The target is a nuclear transport factor 2 family protein from a Solirubrobacterales bacterium.

Target sequence: MSGTEIVMPEIGNNSPRQAWLRDFNIAFIEGEIDRTLGFVAEDITWELVGEGTIEGREGMRAWLQSMAGKTARKVEFHHFITHGRTAAVNGSYEMESGSKFEFCDIYEFTSAASDSPIVNYTSYVVRIQKEE

Starting minibinder sequence: SYLRRLRRIAREFERGDDAYGMHLLSLEILAAVKEGPEELRRLLEEIEEVFAGMPEVVRAARELAEAFERAR

Here is the predicted structure of the unmutated complex.
């Protein structure tokens, strides 16, 4: 269990895809590799926009393994927006260094079912400059 | 060249932004794996030079390269 502080917005009882995405993101942040990979398709693509793409569940596994012990101090989620086969989740994370990033993740699933796996995972990440 | 990009990535680790730094580094490694073994060898040599003060990062990079090669 990681020491990352996680701040979640309220997710309603009639939003099962949003609750599903909450659970995915918690597993991801806490480094629960097998659980995290249970949310993604075998042929998932994970793009960090402007930087590149990790392909396949096993590529994602390798990345998650390389991240052991490298966690944020705090992750704050702002919005979970879901519609059919797509979703958007945004928020911020703060590193132990004090560096802060804003993110927006766009998801595409294999179907509109509320528990179908992620097939495209697109991350927009912006470093936030502080004046001090 | 690899040196400019790797130095950018090294600054992320120096700031303590290891997760972000490792994400960027993994993408460089994956791109080199896709190019072929000679390009990967060249990148890993530059990683060893740039990250000489961070041997844990070098070890992680080598393990990641092997994992990406198996996953292709």
């Amino acid at each position: 269990m990681s020491g990352t502080e996680i701040v979640m917005p309220e997710i309603g009882n009639n939003s099962p895809r949003q609750a599903w995405l909450r659970d995915f993101n918690i597993a991801f942040i806490e480094g629960e590799i097998d659980r995290t990979l249970g949310f993604v398709a075998e042929d998932i693509t994970w793009e960090l926009v402007g930087e590149g793409t990790i392909e396949g569940r096993e590529g994602m596994r390798a990345w998650l393994q390389s991240m052991a012990g490298k966690t944020a101090r705090k992750v704050e989620f702002h919005h979970f927006i879901t519609h059919g086969r797509t979703a958007a989740v945004n928020g911020s994370y703060e590193m132990e260094s004090g560096s802060k990033f804003e993110f927006c993740d766009i998801y595409e699933f294999t179907s509109a079912a509320s528990d179908s796996p992620i097939v495209n995972y697109t991350s927009y990440v912006v470093r936030i400059q502080k004046e001090e | 060249s690899y040196l400019r990009r790797l130095r950018r990535i090294a600054r992320e680790f120096e700031r303590g932004d290891d997760a972000y730094g490792m994400h960027l580094l993994s993408l460089e490694i994956l791109a080199a794996v896709k190019e072929g073994p000679e390009e990967l060898r060249r990148l890993l040599e530059e990683i060893e030079e740039v990250f000489a003060g961070m041997p844990e990062v070098v070890r992680a990079a080598r393990e990641l390269a092997e994992a990406f090669e198996r996953a292709r």

All structures and binding effects described here are computed, not measured.

Round 1 makes the substitution A67R. Predicted affinity: an improvement over the starting design. In the binder's fourth helix, Ala67 touches only the target's Ala62. Arginine keeps that contact and reaches the target's Gln65, packing against it and forming a hydrogen bond, which probably explains the gain. Elsewhere, binder Ala19 picks up a contact with target Lys70. A67R is carried forward.

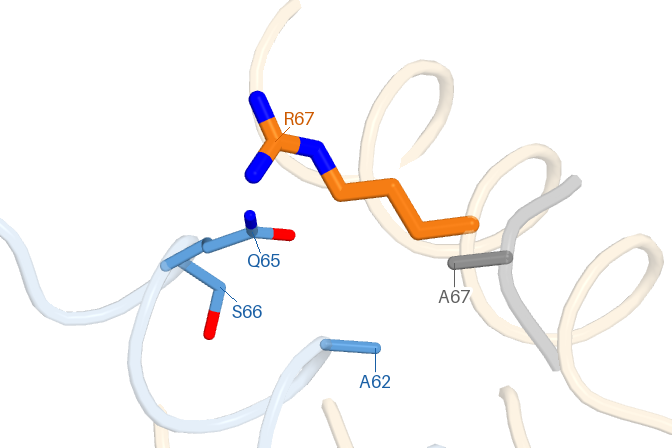
A67R, with the old side chain in gray, the new one in orange, and target residues Ala62, Gln65 and Ser66 in blue. In every panel, a dashed line is a polar contact in that particular model; the discussion ignores those that don't recur across predictions.

Round 2, L27D: a far worse binder, by prediction. Leu27, in the binder's second helix, lies across the target's strand residues Leu48, Glu51, Gly52, Thr53 and Ile54. The aspartate variant cannot be placed reliably, so its contacts are unknown. A short, charged side chain is probably a poor match for this partly hydrophobic patch.

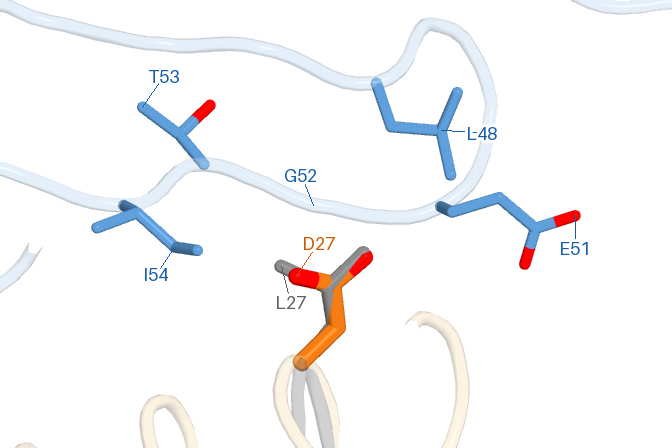
L27D, overlaid on the earlier design's pose, with target Leu48, Glu51, Gly52, Thr53 and Ile54.

In round 3, D17E seems to diminish predicted affinity sharply. From a binder loop, Asp17 touches the target's Met95, hydrogen-bonds to Ser97 and Ser99, and forms a salt bridge with Arg127. No trustworthy bound arrangement emerges for glutamate. Since the charge is unchanged, the likely lesson is geometric: one extra methylene can misalign a polar network.

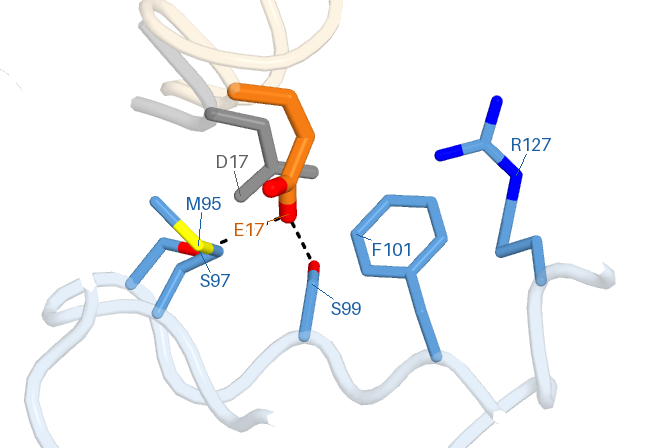
D17E beside target Met95, Ser97, Ser99 and Arg127.

Round 4 tries L30G. Modelled affinity: an improvement over the best design so far. Leu30, in the binder's second helix, rests against target Ile54, whereas glycine makes no lasting contact. The contacts do not explain the gain, and glycine usually destabilizes a helix. L30G is kept alongside A67R.

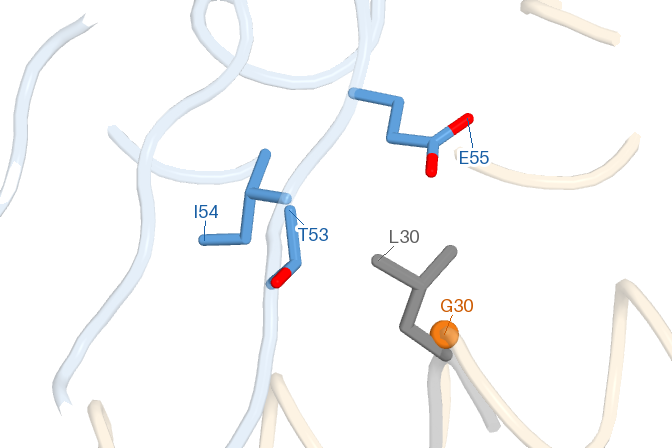
L30G facing target Thr53, Ile54 and Glu55.

Round 5, Y20R: a worse binder in the prediction. Tyr20, in the binder's second helix, lies against target Phe101. Arginine keeps the contact but brings a positive charge close to target Arg127. Repulsion and the loss of an aromatic partner for the phenylalanine may both contribute, and tyrosine stays.

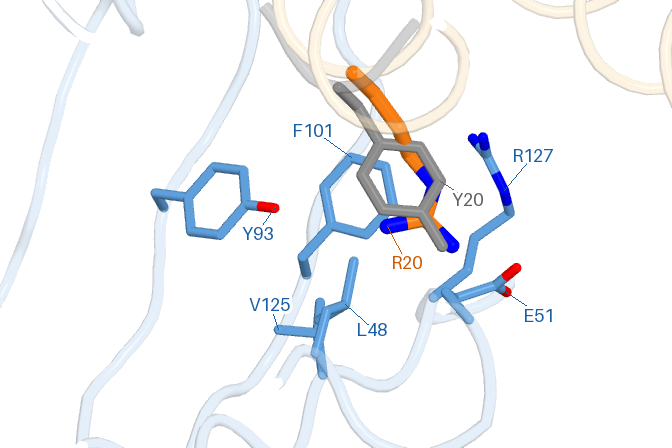
Y20R with target residues including Phe101 and Arg127.

In round 6, R15W appears to lower computed affinity. Arg15, in the binder's first helix, sits against target Arg127 despite their like charges. Tryptophan preserves the contact and removes the apparent repulsion, so these contacts alone do not account for the decline.

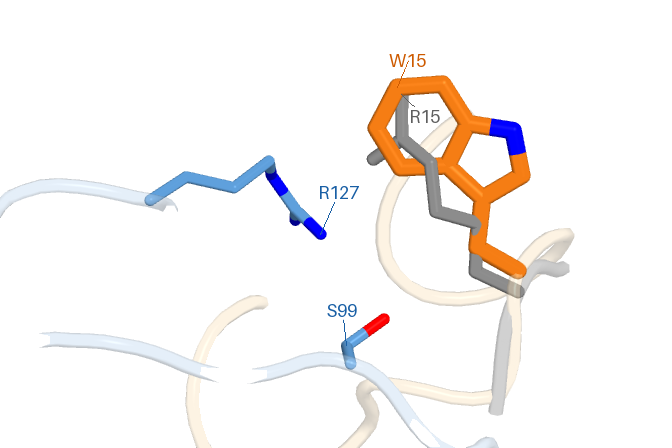
R15W near target Ser99 and Arg127.

Round 7 tests R15D at the same position. Expected affinity: a decline from the best design so far. Aspartate could in principle pair with target Arg127, but it loses that contact and only grazes target Ser97. Both replacements remove the like charge and both fare worse, suggesting that binder Arg15 offers something a simple charge argument misses. It is retained.

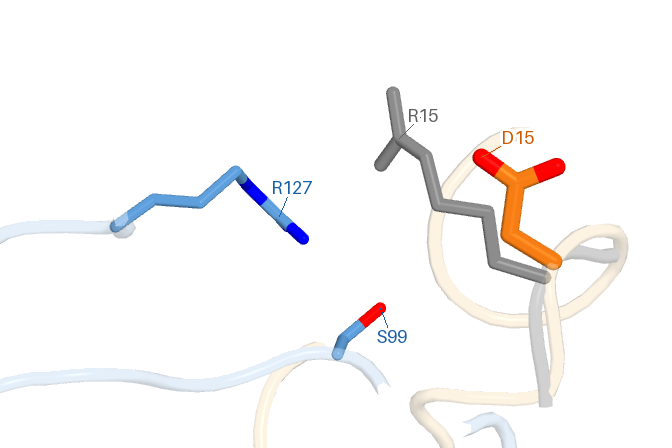
R15D near target Ser99 and Arg127.

Round 8, D18P: a much weaker predicted binder. Asp18, at the start of the binder's second helix, touches target Lys70, and so does proline. The contacts leave the result unexplained, although proline's constrained backbone or the loss of a negative charge near the lysine could matter.

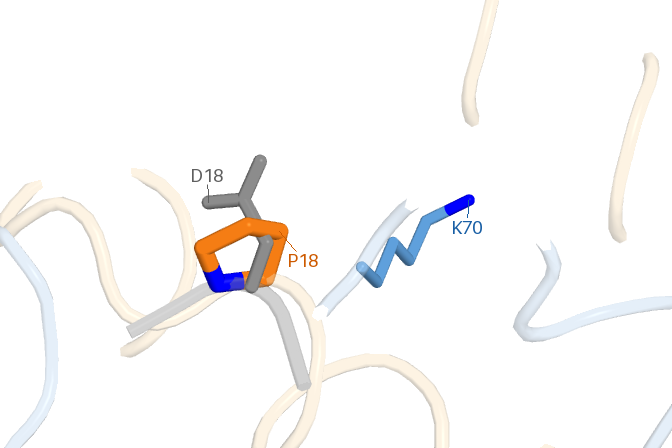
D18P next to target Lys70.

In round 9, K34Y seems to cut modelled affinity severely. Lys34, further along the binder's second helix, forms a salt bridge with target Glu55. Tyrosine finds no stable partner on the target, so the likely cost is an interaction surrendered with nothing in return.

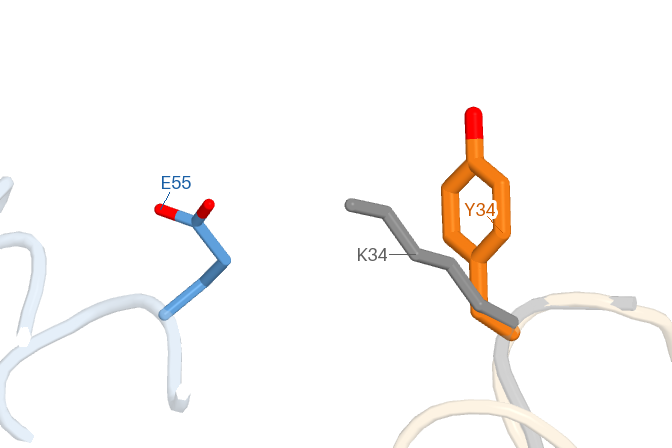
K34Y with target Glu55.

Round 10 introduces A19E. Predicted affinity: a steep decline from the best design so far. Ala19, early in the binder's second helix, touches target Lys70. Glutamate forms no salt bridge with that lysine and instead lies against target Met67. A larger, charged group may be hard to accommodate beside this nonpolar side chain.

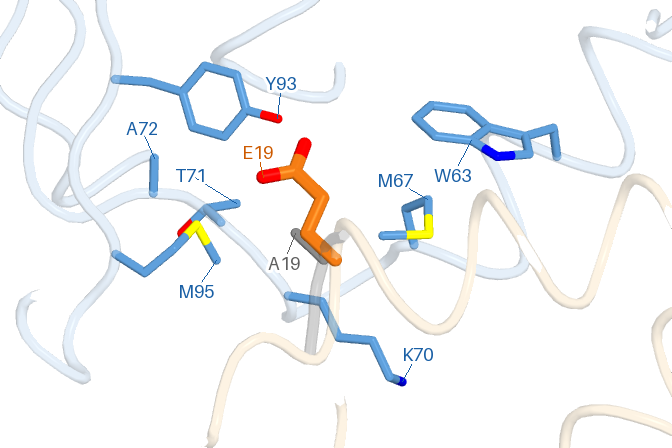
A19E among target residues including Trp63, Met67, Lys70 and Met95.

Round 11, H23L: a far worse binder, as computed. His23, in the binder's second helix, nestles against the target's Trp46, Leu48 and Trp63. Leucine touches the same residues, so the list of partners gives no explanation. Perhaps the flat, polar ring suits the tryptophans in a way that a branched aliphatic group cannot.

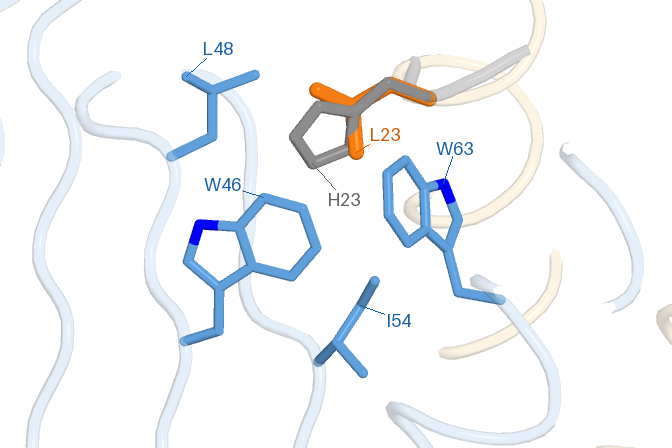
H23L with target Trp46, Leu48, Ile54 and Trp63.

In round 12, R67M appears to weaken predicted binding greatly. Like binder Arg67, methionine lies against the target's Ala62 and Gln65, but the hydrogen bond to Gln65 disappears. Alanine also lacks this bond and also does worse than arginine, which suggests that the polar tip matters and length alone is insufficient.

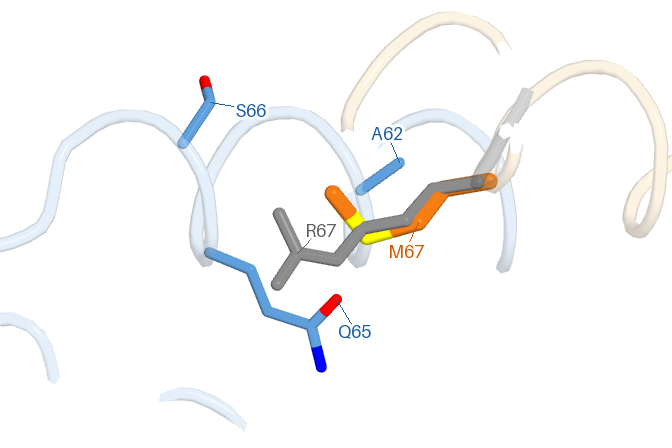
R67M beside target Ala62, Gln65 and Ser66.

Round 13 makes the substitution K34R. Computed affinity: an improvement over the best design so far. Binder Lys34's salt bridge to target Glu55 gives way to packing against that residue and hydrogen bonding to target Thr53, including its backbone. Arginine's broad guanidinium group probably engages this strand in ways that neither lysine nor tyrosine manages. Binder Phe68 also gains a contact with target Ile54. K34R is carried forward.

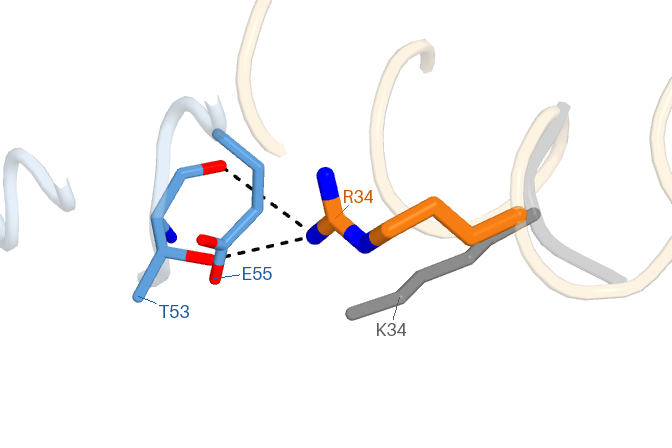
K34R with target Thr53 and Glu55.

Round 14, L27R: a worse binder, by prediction. Arginine keeps all of binder Leu27's partners and adds target Trp46, while binder Ala19 gains target Met95. However, the binder loses the contacts from Asp18 to target Lys70 and from His23 to target Leu48, plus a hydrogen bond from Arg34 to target Thr53. This site seems to disfavor either charge, though arginine's long aliphatic stem may explain why it does less harm than aspartate.

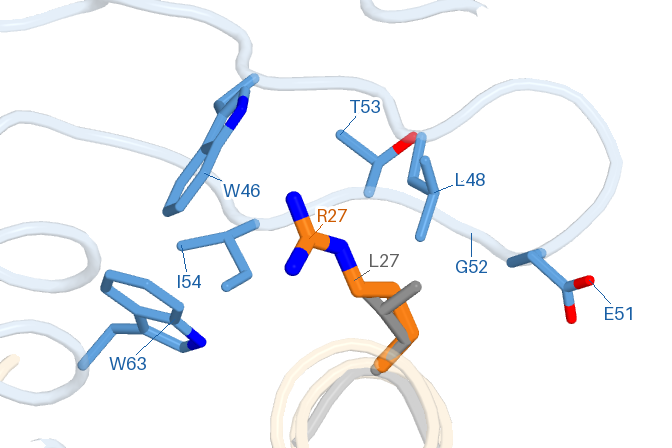
L27R among target residues including Trp46, Leu48, Glu51 and Ile54.

In round 15, G30H seems to enhance predicted affinity. Where binder Gly30 has no persistent contact, histidine hydrogen-bonds to the backbone of the target's Thr53 and Glu55 and rests against Ile54 and Glu55. Binder Arg34 trades a hydrogen bond to target Thr53 for a salt bridge with Glu55, and binder Asp18 loses touch with target Lys70. Since leucine does worse here than glycine, a side chain probably pays off when it can bond to the strand's backbone. G30H is kept.

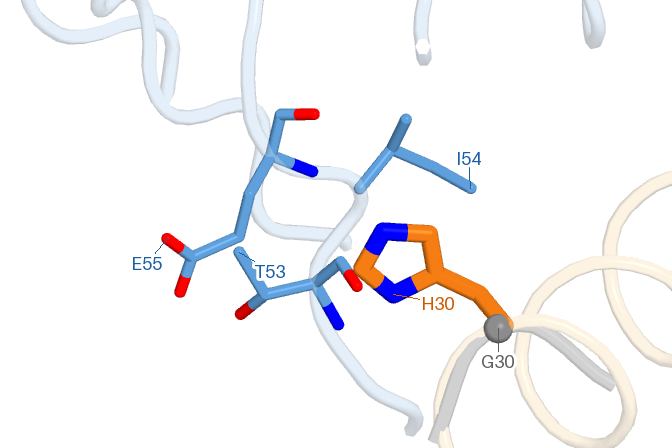
G30H facing target Thr53, Ile54 and Glu55.

Round 16 tries S26D. Modelled affinity: a large decline from the best design so far. Ser26, in the binder's second helix, hydrogen-bonds to target Trp63. Aspartate keeps that bond, packs against the tryptophan and adds a hydrogen bond to target Ser66. These added contacts do not explain the loss; the cost of stripping water from a carboxylate may outweigh them.

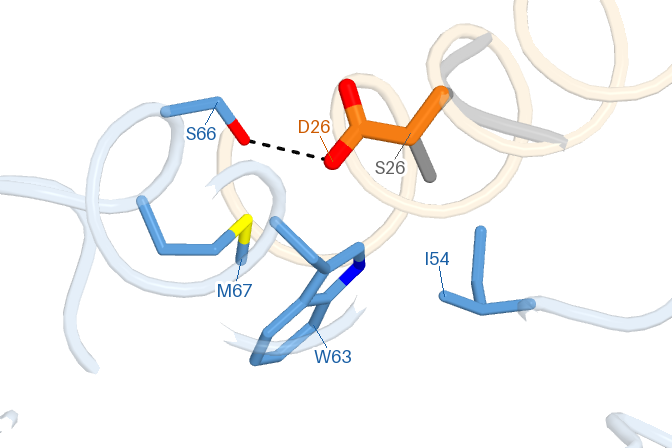
S26D with target Ile54, Trp63, Ser66 and Met67.

The best design overall combines L30H (reached through glycine), K34R and A67R. It is predicted to bind far better than the starting design, and its interface is modelled with confidence.

Final sequence: SYLRRLRRIAREFERGDDAYGMHLLSLEIHAAVREGPEELRRLLEEIEEVFAGMPEVVRAARELAERFERAR

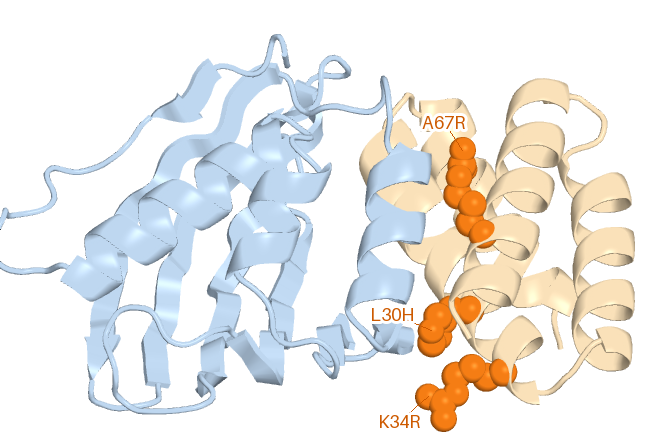
The final complex, with the target in pale blue, the binder in pale orange and the side chains that differ from the start as orange spheres.

The predictions favor a binder whose second helix carries much of the interface. It wants aromatic Tyr20 against target Phe101, the His23 ring against target Trp46 and Trp63, and nonpolar Leu27 across target Leu48 and Ile54, with small, uncharged residues at binder positions 19 and 26. Along the target strand from Thr53 to Glu55, the favored partners are polar: histidine at binder position 30 for the backbone, and arginine at 34 for the glutamate. Outside this helix, the binder's short, acidic Asp17 suits the target's Ser97, Ser99 and Arg127, while its long Arg67 supplies a hydrogen bond to target Gln65.

The predictions argue against either charge at binder position 27, acidic residues at 19 or 26, a longer acid at 17, proline at 18 and arginine at 20. They also disfavor exchanging the polar groups at 23, 34 or 67 for more hydrophobic ones, or replacing Arg15 merely because it sits near a like charge.